The target was a SecDF P1 head subdomain domain-containing protein from Mycobacterium, possibly just one domain of it.

Target sequence: MHPLSVRTVKNFAPAPPGSHQCQQASAAPAPGNPLVACDTAGTESFTLGPEAVVLHPTHAEARQNATGYGVVVTLDQASQAAFASYTSANVGAQAALVLNGLVIGAPEIRSPVNSNRLEISTYGETAQQADAIVKSLQS

Starting minibinder sequence: MRFNLERVREALDEMEEDGIELEPVLAPDGWVGLYTREREGPFPPRHRLELLPKPVADLSDEEVRRAIRIARRRARRRLRRLRRARRRR

Predicted starting complex, target first:
Amino acid sequence: MHPLSVRTVKNFAPAPPGSHQCQQASAAPAPGNPLVACDTAGTESFTLGPEAVVLHPTHAEARQNATGYGVVVTLDQASQAAFASYTSANVGAQAALVLNGLVIGAPEIRSPVNSNRLEISTYGETAQQADAIVKSLQS
Amino acid sequence: MRFNLERVREALDEMEEDGIELEPVLAPDGWVGLYTREREGPFPPRHRLELLPKPVADLSDEEVRRAIRIARRRARRRLRRLRRARRRR
Repeated sequence: MHPLSVRTVKNFAPAPPGSHQCQQASAAPAPGNPLVACDTAGTESFTLGPEAVVLHPTHAEARQNATGYGVVVTLDQASQAAFASYTSANVGAQAALVLNGLVIGAPEIRSPVNSNRLEISTYGETAQQADAIVKSLQS
Repeated sequence: MRFNLERVREALDEMEEDGIELEPVLAPDGWVGLYTREREGPFPPRHRLELLPKPVADLSDEEVRRAIRIARRRARRRLRRLRRARRRR
């Protein structure tokens, strides 16, 4: 499965429809460099730090929840440990989950996460968007 | 732009509703989004409820207050859905 990059959000801003900032997505951003990236729906622009953690999903599926659809990824043991360490060190920060240069979710870290499953509330919250993200992870 | 963001914050304070927290976020190009944060769980999303219809410098008080009402309605609907899901568990 395609790895999922985690970068700390340094700043974010709303993006109006058709924003030029969101038209420049890079498929393979350099992990050691900061990144400016938009979400998959083009609603927000993020200023991100360098890659902090790489997650290696073993499974991904679209899942219906109370507010729509999202993606659930199952992490291998090393990814679970790395993410637990990252979230423990970064309580209060916002974490961007980046796939092919686009932010698929940007949750806030309220407490450490030590689970082999990560539920991602995706932008748009539709079945179609969740399915597209699962497909991208499986490529 | 700072001054106009303050007017949006003042309108939010005047229109405050219990259990609904809205944060305005100003972009460098003058656009403002209204956001809420879900507080449940270790890893909650941040959610843009409404984008104001013009750059903040071009907005009227009526446009700002309308956008706040829309954002609040969306926040209430979202919160009701979350509460129903918790009760079914």

All structures and binding outcomes below were predicted by computation rather than measured.

## Mutant 1: G33→P

Binder G33, in strand 2, only grazed target P14. With proline there, the mutant was expected to be a much weaker binder than the starting design, which remained the parent sequence (the best so far). No reliable bound structure emerged. Proline lacks a backbone NH and may have disrupted the strand in a spot with little room.

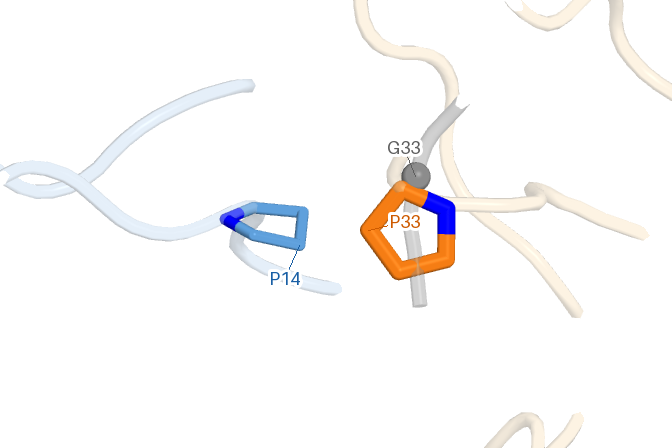
G33→P near target P14, overlaid on the parent's pose, with the old side chain gray, the new one orange and target residues blue. Dashes in these pictures mark polar contacts in a single prediction; the text goes by what most predictions agree on, which may be fewer bonds.

## Mutant 2: H47→K

In strand 3, binder H47 rested against target E125. The lysine mutant was expected to be a stronger binder and became the parent sequence. K47 formed a salt bridge with target E125 and hydrogen bonds to S121 and the T122 backbone. A long, positively charged side chain probably suited this acidic, polar patch, outweighing the contacts that binder P42 and F43 lost with target S111 and A95.

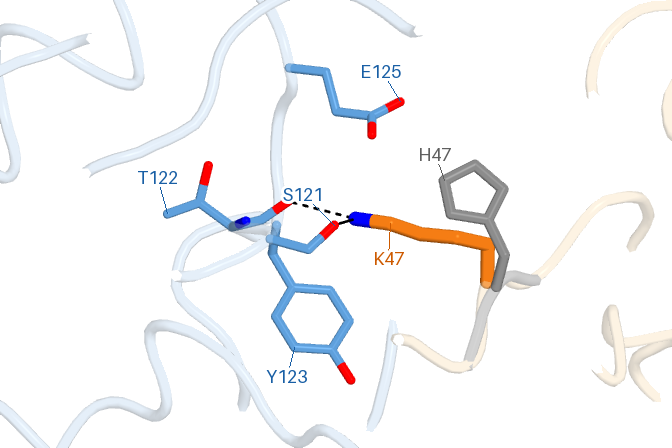
H47→K with target S121, T122, Y123 and E125.

## Mutant 3: R46→I

Binder R46, also in strand 3, lay against target F12. Isoleucine gave what was expected to be a stronger binder, and the edit was carried forward. I46 packed on target Q94 instead, and binder P42 and F43 regained their contacts with target S111 and A95. Isoleucine favors strand geometry, so it may have steadied this segment.

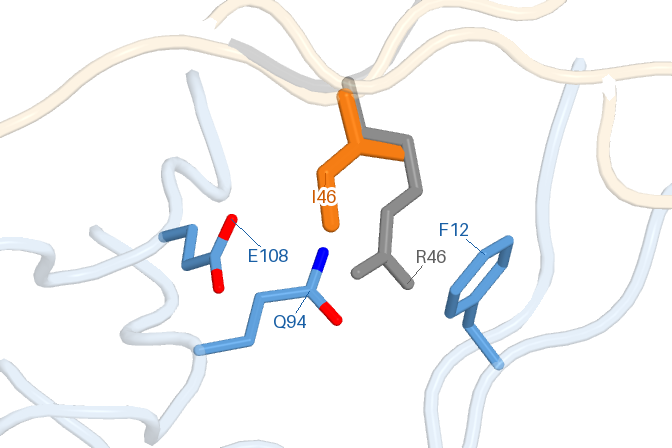
R46→I with target F12, Q94 and E108.

## Mutant 4: D61→E

Binder D61, in helix 2, had no lasting contact with the target. Predicted binding was essentially unchanged, and the parent sequence stayed. E61 did not engage the target either, and it preserved the negative charge.

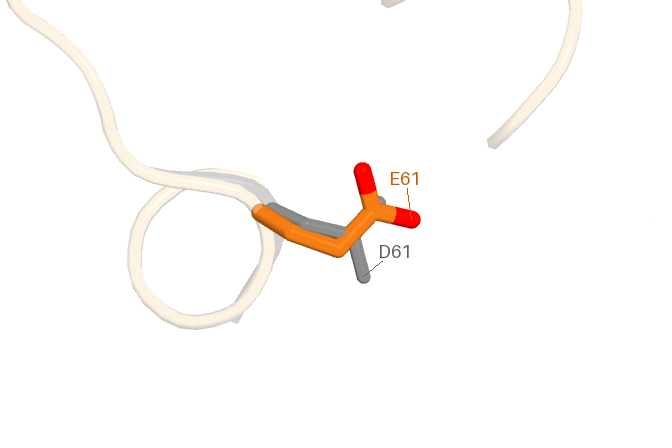
D61→E, with no target residue near enough to show.

## Mutant 5: L51→F

Binder L51, in strand 3, packed against target P14 and P16. A much weaker binder was expected from this edit, so it was dropped. F51 kept those contacts and reached target P17, while binder R48 gained a salt bridge to target E44. These additions did not explain the decline; the rigid ring may have fitted less comfortably than leucine.

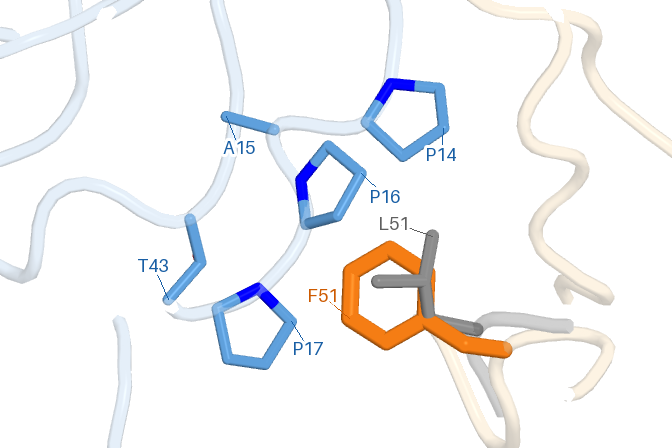
L51→F with target P14, A15, P16, P17 and T43.

## Mutant 6: P44→V

Binder P44, in strand 3, made a backbone-to-backbone hydrogen bond with target E108 and leaned on target R110. The mutant was expected to be a far weaker binder and was set aside. Its placement on the target was too uncertain to interpret. In this sequence, proline's rigidity may have helped hold the backbone in position for pairing.

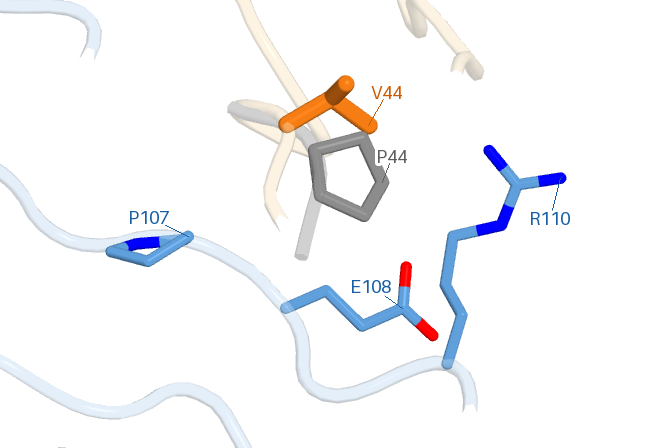
P44→V with target P107, E108 and R110.

## Mutant 7: F43→E

Binder F43, in strand 3, nestled among target F83, A95, P107, I109, V113 and L118. With glutamate in its place, the design was expected to be a much weaker binder, and the parent sequence stood. No dependable pose was found. Putting a charge into this hydrophobic pocket probably cost both packing and favorable contact with water.

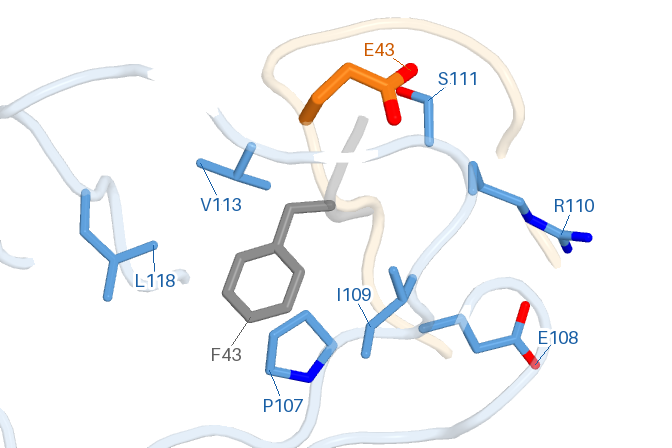
F43→E with target P107, I109, V113, L118 and neighboring residues.

## Mutant 8: D18→E + E50→A + A71→G

Binder D18 (a loop), E50 (strand 3) and A71 (helix 2) all lacked persistent target contacts. The mutant was expected to bind about as well as the parent sequence and was not adopted. The replacements also stayed clear of the target. Elsewhere, binder R78 gained a hydrogen bond to target T67, while binder F43 and L51 lost touch with target A95 and P14, apparently with little net effect.

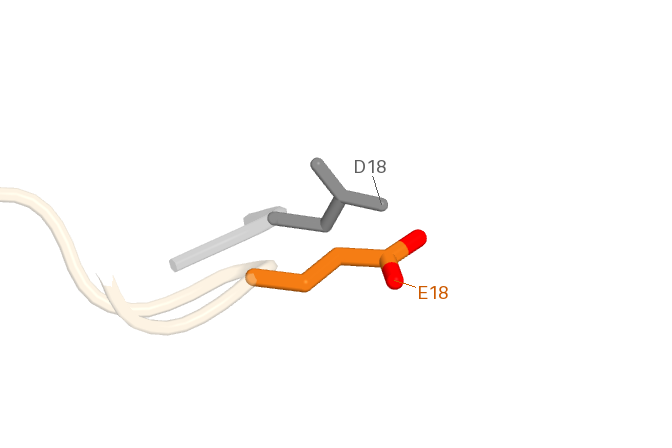
D18→E, with no target residue within drawing range.

## Mutant 9: P45→S

Binder P45, in strand 3, sat against target S121. Serine was expected to make a weaker binder and was not kept. S45 scarcely reached target S121, and binder P42 lost its backbone hydrogen bond to target S111 and its packing on S111 and V113. A small, flexible residue may have offered too little support to the adjoining loop.

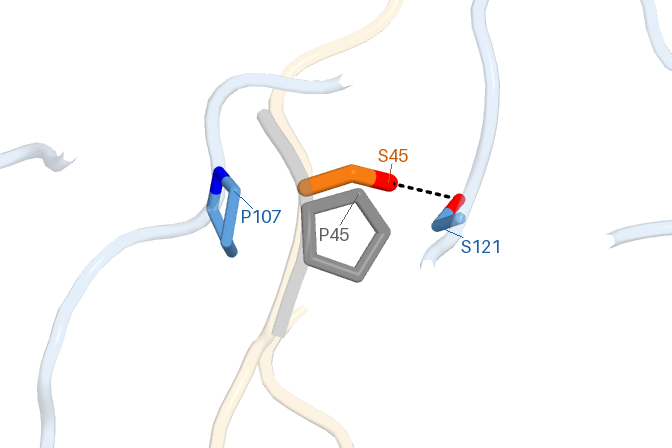
P45→S with target P107 and S121.

## Mutant 10: V32→I + F43→L + R78→K

Binder V32, in strand 2, brushed target P14, and F43 filled the hydrophobic pocket. Binder R78, in helix 2, packed on target T67 and formed a salt bridge with E125. Together the edits were expected to yield a much weaker binder, and none was retained. I32 still only brushed P14, L43 no longer reached target A95 or L118, and K78 kept T67 but lost the salt bridge. Either shorter side chain could have contributed.

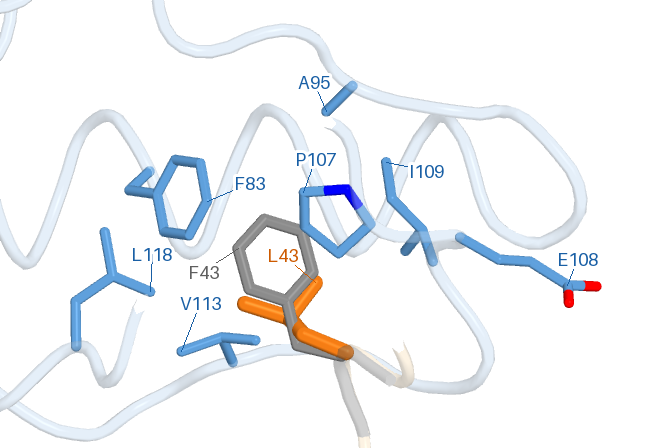
F43→L with target F83, A95, P107, I109, V113 and L118.

## Mutant 11: P44→V + P45→Y + R81→A

Binder P44 paired with the target E108 backbone and touched R110, binder P45 rested on target S121, and binder R81, in helix 2, skimmed target A66. This combination was expected to be a stronger binder and became the parent sequence.

V44 kept the proline's contacts, and A81 remained peripheral. Y45 packed on target P107 and S121 and hydrogen-bonded to the S121 backbone. Binder I46 gained target F12, although binder P42 lost packing on target S111, and binder F43 on target A95 and I109. Since P44→V alone had fared badly, its effect evidently depended on context. The tyrosine ring may have compensated for lost rigidity, but no edit could be credited individually.

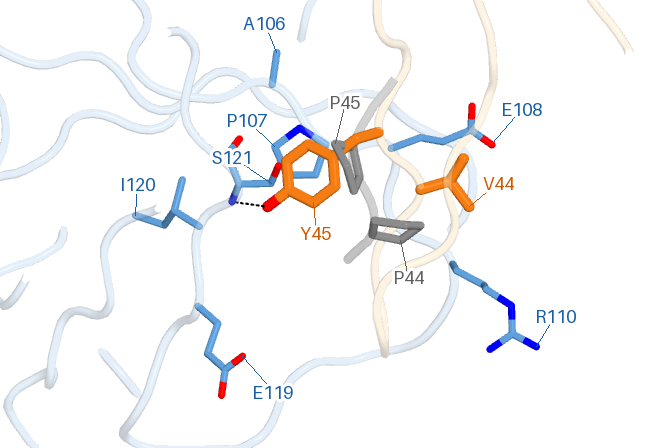
P45→Y and P44→V with target P107, E108, R110, S121 and nearby residues.

## Mutant 12: E38→S + F43→L + R48→L

Binder E38, in strand 2, lightly touched target T67, and F43 packed on target F83, P107, V113 and L118. Binder R48, in strand 3, hydrogen-bonded to the backbones of target A15 and T43 and rested on T43. The result was expected to be a far weaker binder and was discarded. No trustworthy complex was obtained. Leucine could not supply arginine's side-chain hydrogen bonds and may have underfilled the pocket at 43, but these effects were not separated.

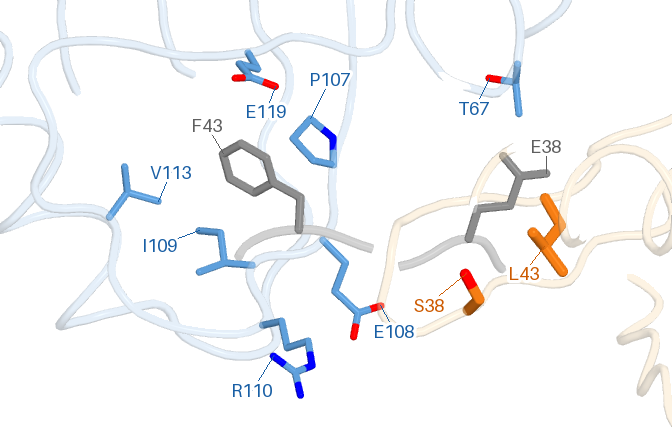
F43→L and E38→S, overlaid on the parent's pose, with target T67, P107, I109, V113 and neighbors.

## Mutant 13: G33→Y

Binder G33 made only glancing contact with target P14. The tyrosine mutant was expected to be a much weaker binder, leaving the parent sequence in place. Y33 packed on P14, and binder D29 and E40 found new contacts, but binder V25, W31 and K47 lost their respective contacts with target F12, P16 and S121. The added bulk probably displaced the sheet, consistent with glycine leaving room for the target.

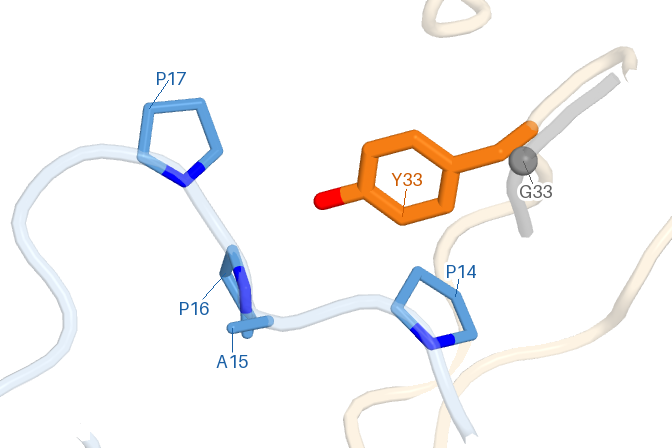
G33→Y with target P14, A15, P16 and P17.

## Mutant 14: Y45→F

Binder Y45 packed on target P107 and S121 and hydrogen-bonded to the S121 backbone. Removing its hydroxyl left expected binding about the same, and tyrosine was retained. F45 lost the hydrogen bond but kept the packing and added target I120. Binder K47 picked up the target S121 backbone, while binder F43 lost target L118. The ring appeared to matter more than the hydroxyl.

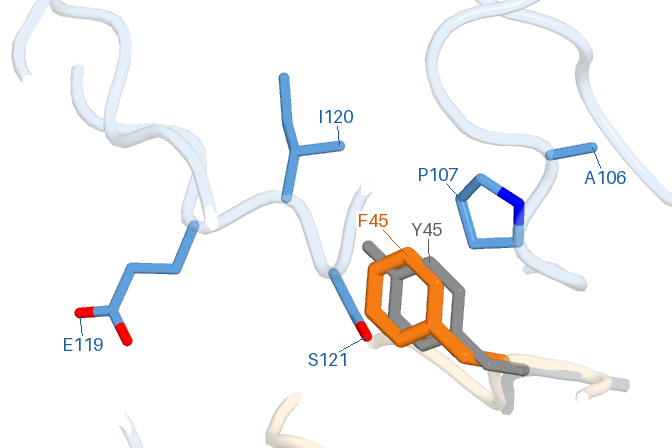
Y45→F with target A106, P107, E119, I120 and S121.

## Mutant 15: A27→H + R39→I + R78→M

Binder A27, in strand 1, packed on target P14. Binder R39, in strand 2, lay against the similarly charged target R110, and binder R78 contacted target T67 and E125. A much weaker binder was expected, and the edits were dropped. H27 spread across target A13, P14 and P16, I39 touched R110 without the charge repulsion, and M78 lost the E125 salt bridge. Binder R48 and L51 lost target A15 and P16, respectively. Crowding at 27 or the missing salt bridge may have outweighed any benefit.

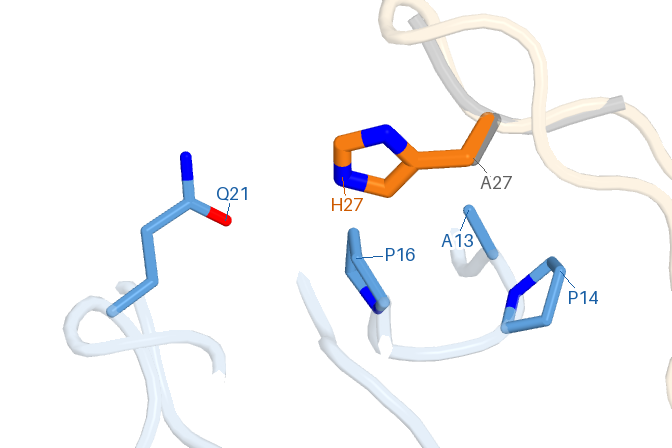
A27→H with target A13, P14, P16 and Q21.

## Mutant 16: G33→T + P42→D + F43→E

Binder G33 grazed target P14, and F43 occupied the pocket. Binder P42, in a loop, paired with the backbones of target R110 and S111 and touched V113. This mutant was expected to be a far weaker binder and was not kept. T33 packed on P14, while D42 preserved the pairing and added a hydrogen bond to S111. E43 touched target P107 and V113 but lost F83 and L118. Glutamate had been harmful there alone, making it a likely contributor, possibly alongside crowding at 33.

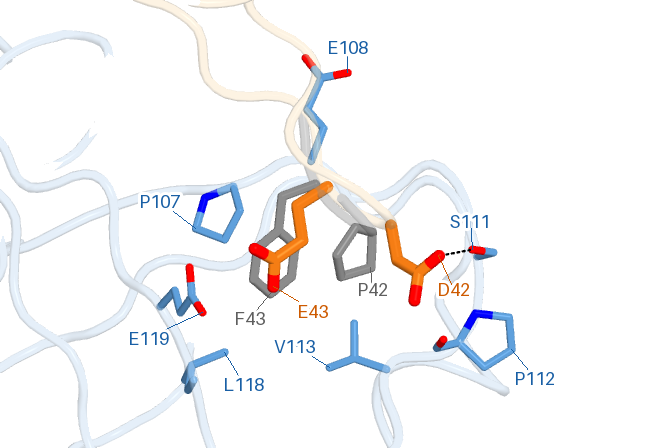
F43→E and P42→D with target P107, S111, V113, L118 and surrounding residues.

## Mutant 17: R48→K

Binder R48 hydrogen-bonded to the target A15 and T43 backbones and packed on T43. Lysine was expected to bind neither more strongly nor more weakly, so the parent sequence was unchanged. K48 kept the hydrogen bond to T43, gave up the other contacts and formed a salt bridge with target E44, apparently an even trade.

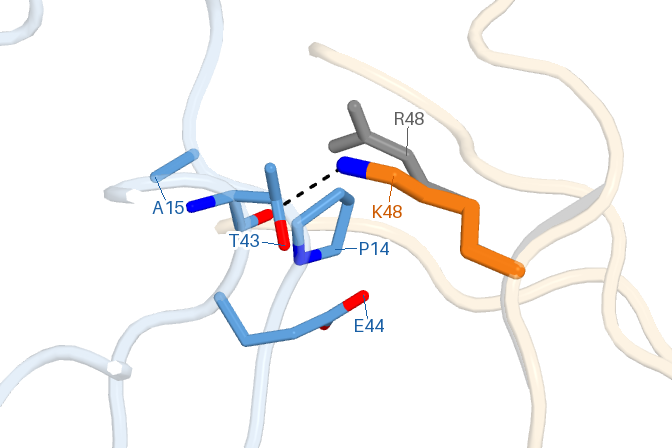
R48→K with target P14, A15, T43 and E44.

## Mutant 18: V25→F + G33→M + P42→Y

Binder V25, in strand 1, packed on target F12 and P14, and G33 skimmed P14. Binder P42 paired with target R110 and S111 and rested on V113. The edits were expected to produce a much weaker binder and were left behind. F25 kept the valine's contacts, M33 packed on P14, and Y42 added target P112. Binder L51 lost target P16, and binder K47 its hydrogen bond to target S121. The resemblance to G33→Y suggested crowding, though all the replacements added bulk.

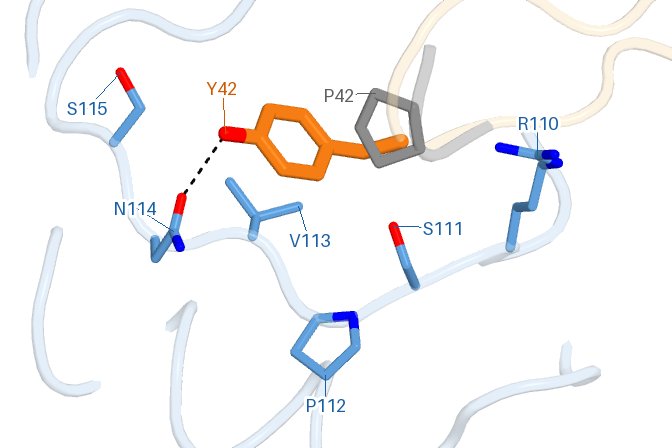
P42→Y with target R110, S111, P112, V113, N114 and S115.

## Mutant 19: L26→E + R39→P + Y45→H

Binder L26, in strand 1, just reached target P14, binder R39 lay against target R110, and binder Y45 engaged target P107 and S121. The mutant was expected to be a weaker binder and was not adopted. E26 stayed marginal, P39 hardly met R110, and H45 lost both P107 and the hydrogen bond to S121. Binder I46 and R48 also lost target F12 and A15. The smaller, more polar ring or a proline in strand 2 could have been responsible.

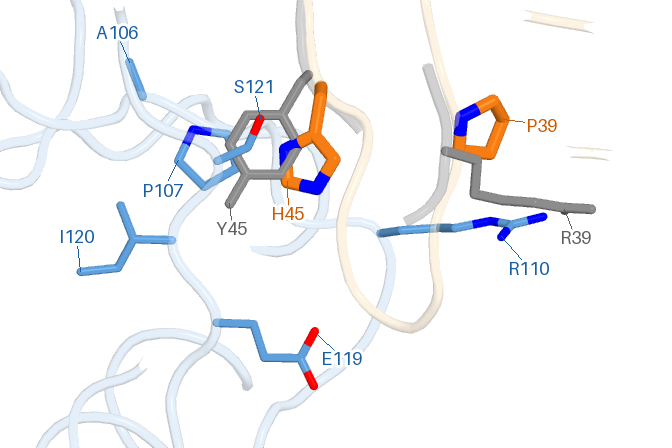
Y45→H and R39→P with target P107, R110, S121 and neighboring residues.

## Final design and target preferences

The best design was mutant 11, carrying P44→V + P45→Y + R46→I + H47→K + R81→A. It was expected to be a much stronger binder than the starting design, and its interface was predicted with confidence.

Final sequence: MRFNLERVREALDEMEEDGIELEPVLAPDGWVGLYTREREGPFVYIKRLELLPKPVADLSDEEVRRAIRIARRRARRRLRALRRARRRR

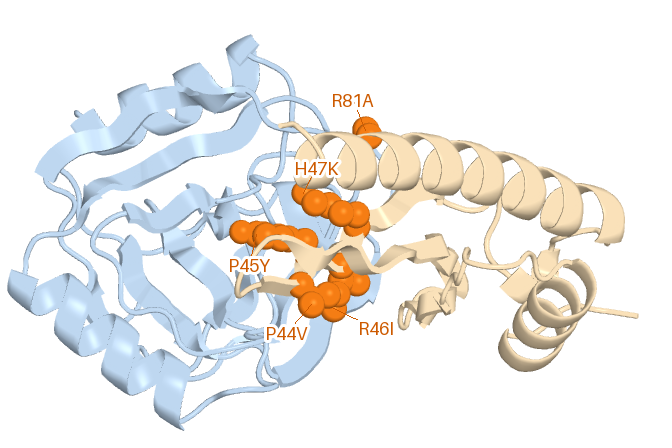
The whole final complex, with the target pale blue, the binder pale orange and side chains that differ from the start as orange spheres.

The predictions favored an interface centered on binder residues 42–48. Positions 42 and 44 paired with the target backbone at E108, R110 and S111, while F43 filled the pocket formed by target F83, P107, V113 and L118. Glutamate at 43 was strongly disfavored, and leucine appeared only in combinations that fared badly. Tyrosine or phenylalanine suited position 45, against target P107 and S121, whereas serine did not. Valine at 44 succeeded only alongside Y45 and A81, and isoleucine was preferred to arginine at 46.

Positive side chains suited the polar patches: lysine at 47 for target S121 and E125, and arginine or lysine at 48 near target T43 and E44. Binder R78 also paired with target E125, though it was never tested alone. Binder Y35 and R37, contacting target E44 and E108 respectively, were never varied.

Against target F12, P14 and P16, the predictions favored keeping binder V25, A27, W31, G33 and L51. Every mutant with a larger side chain at 33 or 51 was expected to be a much weaker binder, even when it gained contacts, so extra bulk on this face appeared best avoided.